# Substitutions in a minibinder against an Arthrobacter HPt domain-containing protein

Target, an HPt domain-containing protein from Arthrobacter: MAALPAAAPLVDPAALQDLGVQLDSPAVAKGFARDYTKMWDQRYRSLASALERGDLAGSMDAVLSLKTSSAMVGGLRLAQLAGELEGALRAGDMDHALSLLHDVAERGDETVDELQFSYVLWES

Starting minibinder: EEIEFFENFFNFDFLEMLLSNILEEARKEGDKELFKRQLRRLAKLLSKFIENKEDKKEYKKFLDEFEKKV

Modelled complex:
Amino acid sequence: MAALPAAAPLVDPAALQDLGVQLDSPAVAKGFARDYTKMWDQRYRSLASALERGDLAGSMDAVLSLKTSSAMVGGLRLAQLAGELEGALRAGDMDHALSLLHDVAERGDETVDELQFSYVLWES
Amino acid sequence: EEIEFFENFFNFDFLEMLLSNILEEARKEGDKELFKRQLRRLAKLLSKFIENKEDKKEYKKFLDEFEKKV
């Protein structure tokens, strides 16, 4: 899916299937999705803390990691928000970056919930 | 040592997630060729997401060292 309309699912199941194909292991992709959901709260807190402190380097590192890992699990809306956050940071617009935190928290919680539903259905 | 590398290397916490699962499968299956193939495929996948050349070199160096531990 090259472009995502507003009605697209929060998690694109093809992304995890593709990850499993690329790594020659559905089990590795499944475990990655599980670990992603377990680490979300800690990763969000680290990002929010870095932004609130004005730590541009730490914020950029957290945002880039979030963007990449979210794309891998198929959390496309969260990956898009991470991209918007990245853009704000590169422009030096910390107020805009801070304004995105609520959306990041909500999309992240929703993404984790959807992944946990899918993960429960996998018997790995 | 592996853990220190992750903590000191550019923020690749998701890499630890992927490598842990690859190692778990390799140990479970006892299949060194699968493990090596998965690491090579991981390197290709990450090259699409990690554009900084220095990070790419450090990542590949890390994977070469990690492979020795299986």

No experiments stand behind the structures or binding outcomes described here; all are computed predictions.

## Trial 1: L18K, Q38A, L45V, F49Y

After L18K, Q38A, L45V and F49Y, the binder was predicted to bind far more loosely than the starting design, which remained the baseline. Originally, binder L18, L45 and F49 all lay against target M72, with L18 also touching target F32, while binder Q38 hydrogen-bonded to the backbone of target L23. The variant could not be placed reliably. Putting a charged lysine against that nonpolar patch was a plausible cause, though any of the substitutions could have contributed.

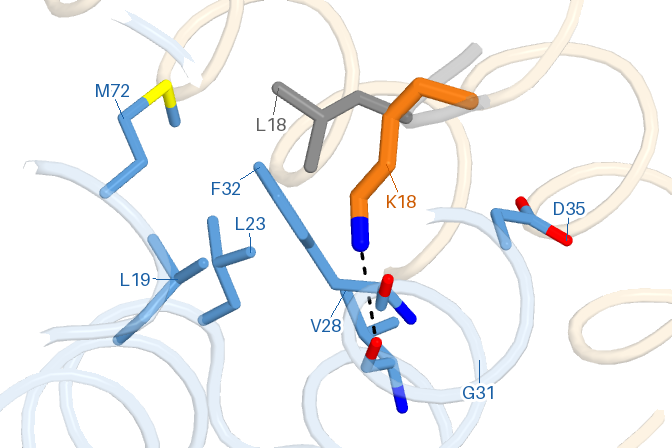
L18K near target F32 and M72, with the old side chain gray, the new one orange and target residues blue. In every panel, a dashed line is a polar contact in that particular model; a bond that most other predictions lack is treated as absent in the text.

## Trial 2: F10L, N21D, Q38F

The binder with F10L, N21D and Q38F was expected to bind less avidly than the baseline and was dropped. Binder N21 had hydrogen-bonded to target R34 and D35, so an aspartate there may have been repelled by D35. Phenylalanine could not reproduce the side-chain hydrogen bond of binder Q38, and F10 had made no lasting contact. Without a dependable model of the complex, these explanations stayed tentative.

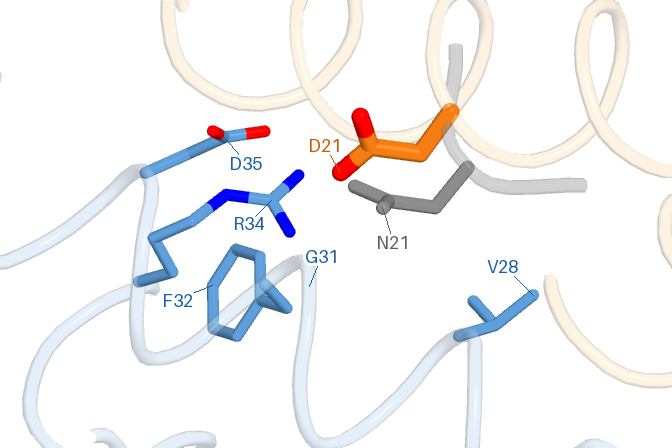
N21D near target V28, G31, R34 and D35.

## Trial 3: N21F, E25Q, R41E, L46V

After N21F, E25Q, R41E and L46V, the binder showed a large predicted loss in affinity and was set aside. Binder R41 had reached target V21 through D24, so R41E probably brought a negative charge near D24. N21F removed a hydrogen-bonding side chain, E25Q altered the partner of target S25, and L46 had only grazed target M72. No clear binding mode emerged to distinguish these effects.

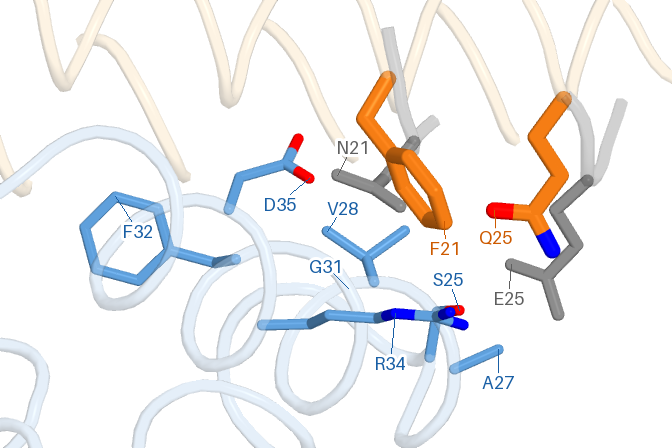
N21F and E25Q near target S25, V28, R34 and D35.

## Trial 4: F14M, L34H, F49Q

With F14M, L34H and F49Q in place, the binder appeared to match the baseline in predicted affinity, and did not replace it. Binder F14, in helix 2, had nestled among target F32, S65, T68, S69 and M72; methionine kept only F32 and S69. Binder Q49 retained target T68 but lost M72. Meanwhile, binder H34 hydrogen-bonded to target D24, which leucine had hardly reached, perhaps offsetting the reduced packing.

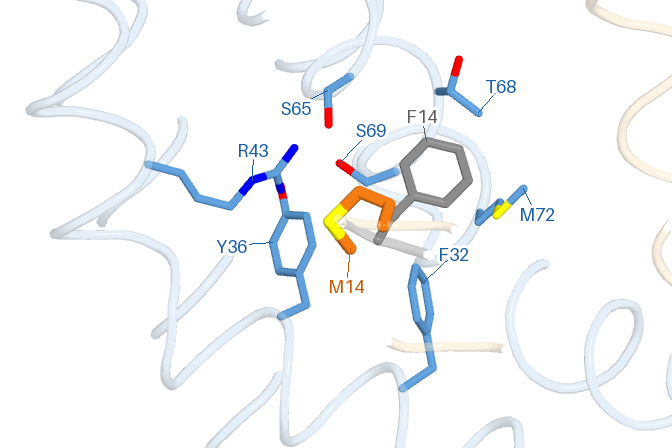
F14M among target F32, S65, T68, S69 and M72.

## Trial 5: N11V, R41Y, L45S

N11V, R41Y and L45S were together predicted to weaken binding, so the baseline stood. Binder N11 had only brushed target D61 and S65. In helix 3, R41Y removed the positive charge beside target D24, and L45S put a small polar group where leucine had met target M72. Poorer packing along this helix was one possible reason, but the variant's placement was too uncertain to confirm it.

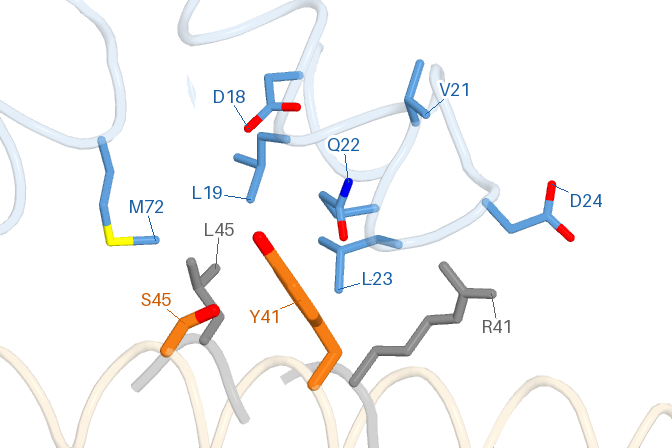
R41Y and L45S near target Q22, L23, D24 and M72.

## Trial 6: F14A, R37K, R41L

After F14A, R37K and R41L, the modelled binder bound about as well as before, and the baseline was kept. Binder A14 still touched target F32, S69 and M72, and K37 preserved the salt bridge to target D24. Binder L41 lay against target Q22 and L23 without arginine's hydrogen bonds to the backbone. Neither the ring at 14 nor the charge at 41 therefore seemed indispensable in this combination.

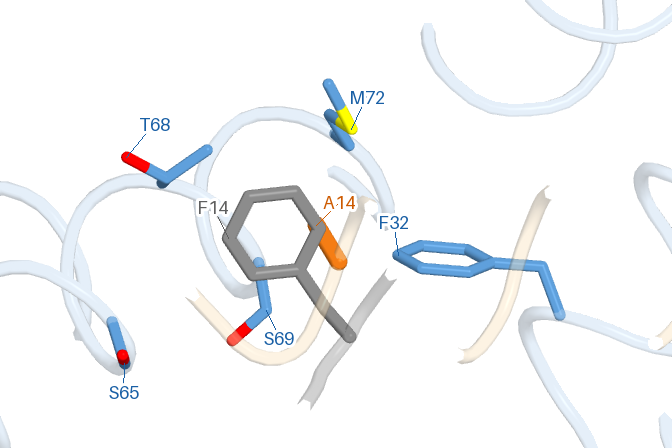
F14A among target F32, S65, T68, S69 and M72.

## Trial 7: M17S, N21H, D55R

The binder with M17S, N21H and D55R was expected to bind more avidly and became the new baseline. Binder S17 gave up methionine's contact with target M39 but hydrogen-bonded to target D35. Binder H21 kept the bond to D35 and exchanged the one to target R34 for one to the G31 backbone. In helix 4, where D55 had made no lasting contact, R55 formed a salt bridge with target D61 and leaned on L64. Better pairing with the target's aspartates probably helped, although no single substitution could be credited.

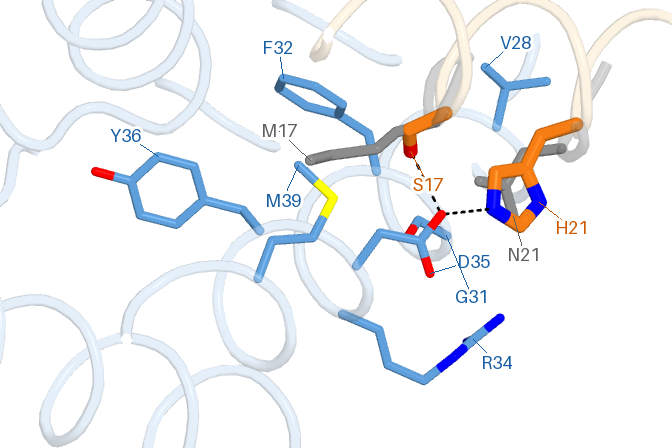
N21H and M17S near target G31, R34, D35 and M39.

## Trial 8: S20R, F49Y, I50V, K53P

After S20R, F49Y, I50V and K53P, the binder showed a predicted gain in affinity, and all four were carried forward. Binder Y49 kept phenylalanine's contacts with target A71 and M72 but lost T68, which V50 skimmed as isoleucine had. Positions 20 and 53 had no persistent target contact before or after. Elsewhere, binder E51 gained a salt bridge with target K67, R55 bonded to the target D61 backbone, and L45 reached target L19. The benefit may thus have come indirectly, through repositioned neighbors.

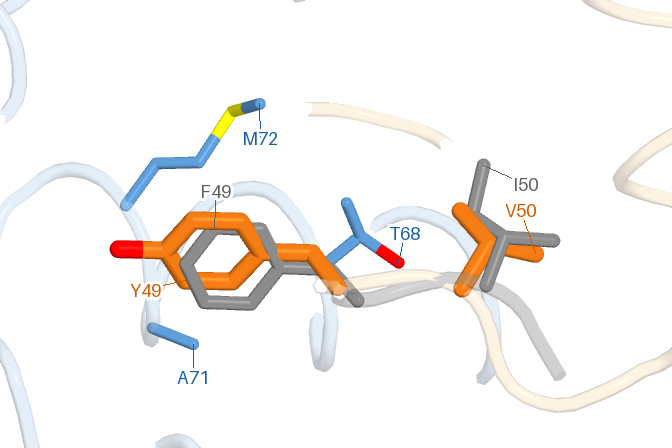
F49Y and I50V beside target T68, A71 and M72.

## Trial 9: F14N, D31S, L45V

With F14N, D31S and L45V in place, the binder was predicted to underperform the baseline and was discarded. Binder N14 hydrogen-bonded to target R43, S65 and S69 but lost the packing against T68 and M72. The shorter V45 also lost target M72, while position 31 stayed off the interface. The new hydrogen bonds may not have repaid the cost of stripping water from an amide in a partly nonpolar site.

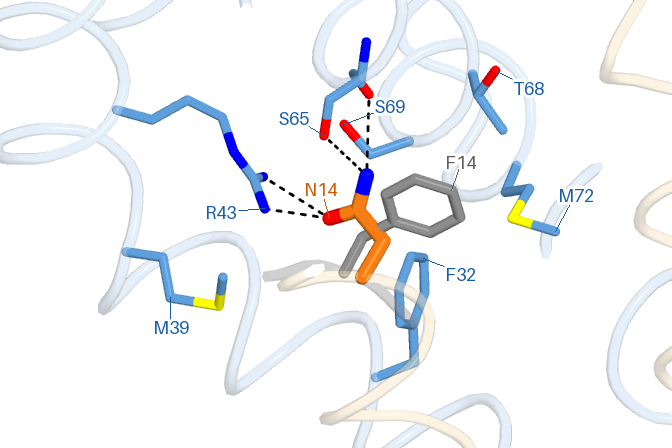
F14N among target F32, R43, S65, S69 and M72.

## Trial 10: E25M, L46A, Y49K, R55I

E25M, L46A, Y49K and R55I were predicted to weaken binding sharply, and none was retained. Methionine could hardly replace binder E25's hydrogen bond to target S25, nor isoleucine R55's bonds to target D61 and S65. Y49K introduced a charge where a ring had covered target A71 and M72, and L46A shortened a marginal contact with M72. The variant had no trustworthy pose, so the damage could not be apportioned.

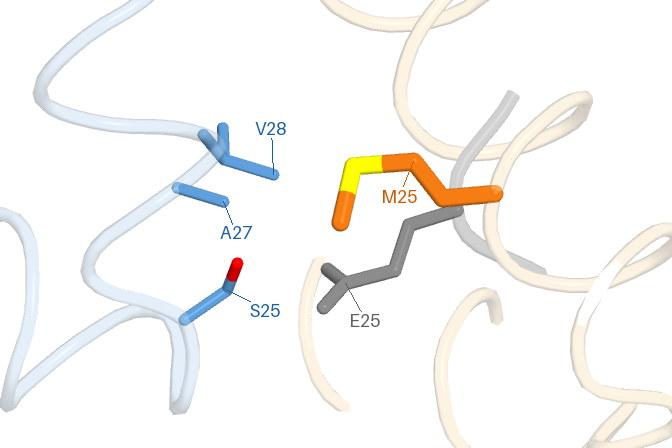
E25M near target S25, A27 and V28, with the variant laid onto the earlier design's pose.

## Trial 11: E1S, A26S, E51D

After E1S, A26S and E51D, the binder was predicted to bind tighter, and it took over as the baseline. Positions 1 and 26 stayed clear of the target. In a binder loop, D51 kept the salt bridge to target K67, though it sat near the like-charged target E86. The binder N11 backbone regained a hydrogen bond to target S65, while L45 lost target L19 and M72. These mixed changes did not clearly explain the gain.

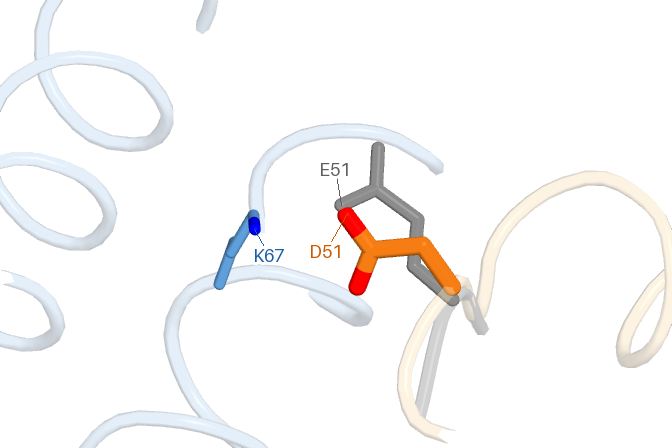
E51D beside target K67.

## Trial 12: F14N, E16Q, K36I

The binder with F14N, E16Q and K36I was expected to bind far less avidly than the baseline and was rejected. Binder N14 hydrogen-bonded to target R43 but no longer packed against S65, T68 or M72. Binder R55 also lost its salt bridge to target D61, and both R55 and N11 lost bonds to target S65. Positions 16 and 36 made no lasting target contact, leaving F14N the main suspect, although effects on the binder's own fold were possible.

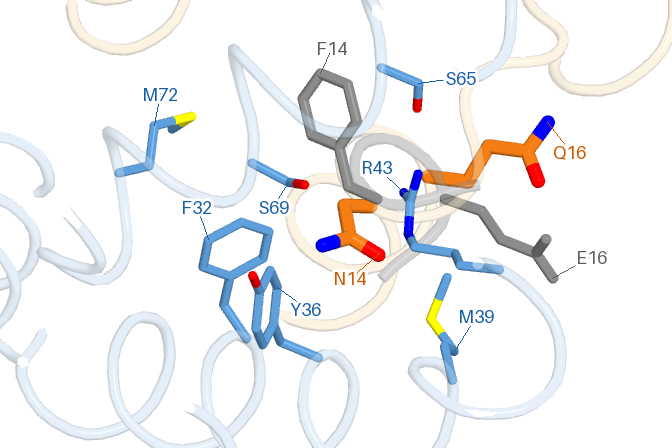
F14N and E16Q, shown with target F32, R43, S65, S69 and M72.

## Trial 13: E7D, F14N, S47D

After E7D, F14N and S47D, the binder showed a predicted loss in affinity, leaving the baseline unchanged. Binder D7 came just within reach of target R90, and position 47 remained out of contact. Binder N14 bonded to target R43 and the S65 backbone, again losing T68 and M72. Since methionine and alanine had been tolerated here in an earlier background, polarity seemed a likelier problem than smaller size.

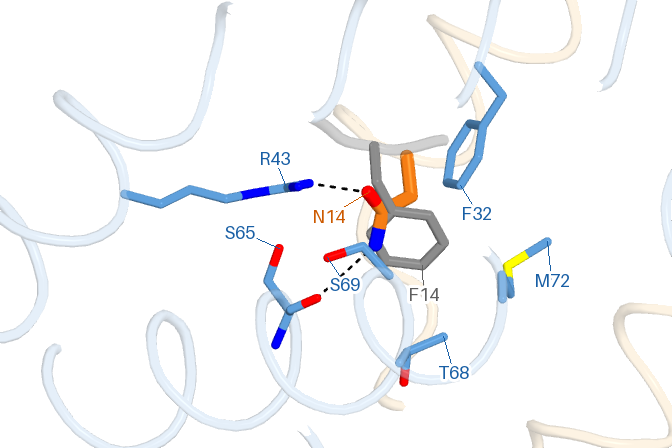
F14N among target F32, R43, S65, T68 and M72.

## Trial 14: H21R, I22V, R41F, Y49V

With H21R, I22V, R41F and Y49V in place, the binder fell far short of the baseline in predicted affinity and was not kept. Binder R21 formed a salt bridge with target D35, but lost the bond to the G31 backbone and approached the positive target R34. Binder V22 scarcely reached target V28, and F41 traded the bond to the target Q22 backbone for packing on L19. Binder V49 met target L64 and T68 instead of A71 and M72. The whole binder shifted, with L18 losing target M72 and L42 losing target L23, suggesting a generally poorer fit.

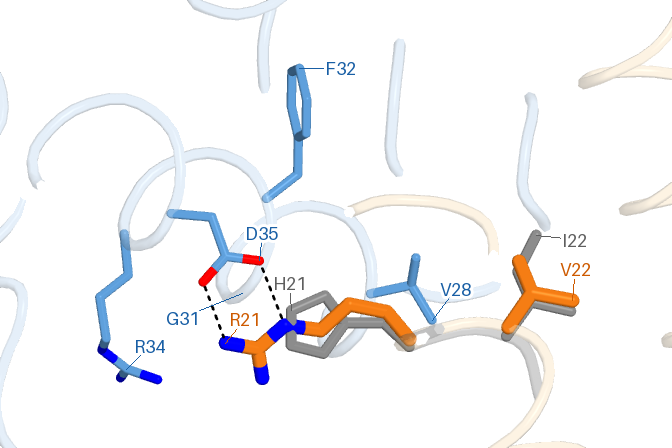
H21R and I22V near target V28, G31, R34 and D35.

## Trial 15: F10A, N11R, L42H

F10A, N11R and L42H were predicted to weaken binding greatly, so the baseline held. Binder R11 lost asparagine's hydrogen bond to target D61 and formed no salt bridge in its place. Binder L42 had rested against target L23, which the more polar histidine only grazed. Both losses may have mattered. Position 10 stayed off the target, though removing its ring could have loosened the binder's fold.

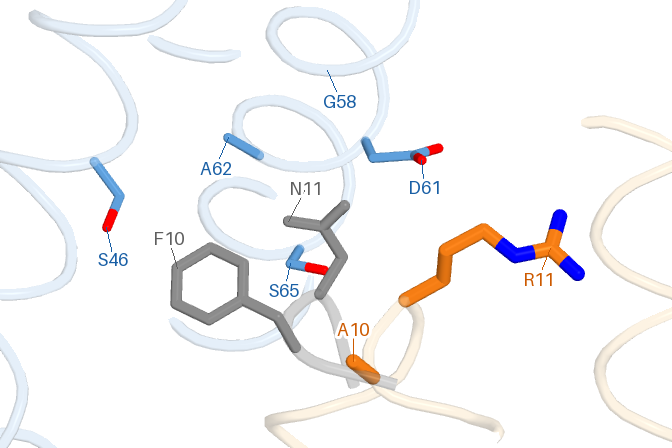
N11R and F10A, shown with target D61, A62 and S65.

## Trial 16: F10L, F14Y, Q38H

After F10L, F14Y and Q38H, the binder was predicted to bind much more loosely, and the baseline stayed. Binder Y14 kept most of phenylalanine's contacts but lost target M72, and its hydroxyl found no hydrogen-bond partner on the target. Binder H38 preserved the bond to the target L23 backbone and added contact with D24, while position 10 remained uninvolved. An unsatisfied polar group at 14 may have been costly, but the modest contact changes did not explain so large a drop.

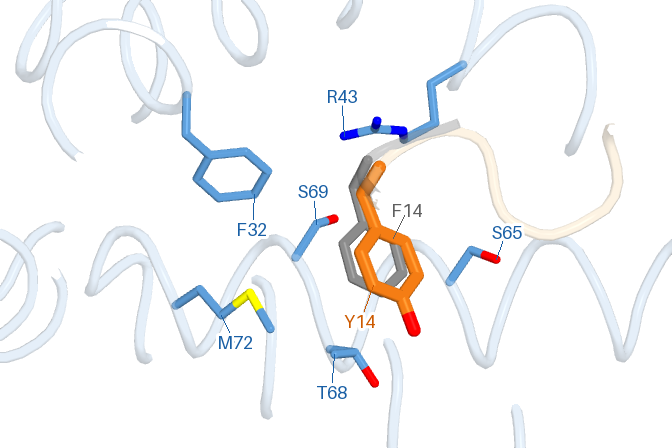
F14Y among target F32, S65, T68, S69 and M72.

## The final design and what this target wants

The best design came from trial 11 and combined E1S, M17S, S20R, N21H, A26S, F49Y, I50V, E51D, K53P and D55R. It had a confidently modelled interface and was predicted to bind far better than the start.

Final minibinder: SEIEFFENFFNFDFLESLLRHILEESRKEGDKELFKRQLRRLAKLLSKYVDNPERKKEYKKFLDEFEKKV

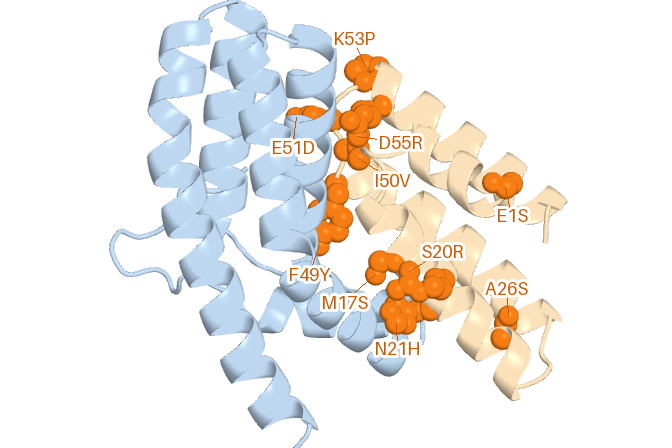
The final complex, with the target pale blue, the binder pale orange and side chains that differ from the start as orange spheres.

Because substitutions always came in groups, preferences at individual positions remained inferences. The predictions favored a largely nonpolar center: binder F14 and L18 against target F32 and M72, I22 against target V28, L42 and L45 against target L23, and an aromatic residue at 49 over target A71 and M72, although glutamine there was tolerated once.

Around that center, they favored polar partners for the target's charges. Binder S17, H21 and, in the final model, R20 engaged target D35, while binder N11 and R55 engaged target D61. Binder D13, R37 and D51 formed salt bridges with target R43, D24 and K67, respectively. Binder E25 hydrogen-bonded to target S25, and binder Q38 and R41 to the target backbone at L23 and Q22.

The predictions argued against asparagine or tyrosine at binder position 14, lysine at 18 or 49, histidine at 42, shorter side chains at 45, and glutamate or aromatic residues at 41. At 21, beside the oppositely charged target R34 and D35, they favored a neutral hydrogen-bonding side chain over aspartate, arginine or phenylalanine.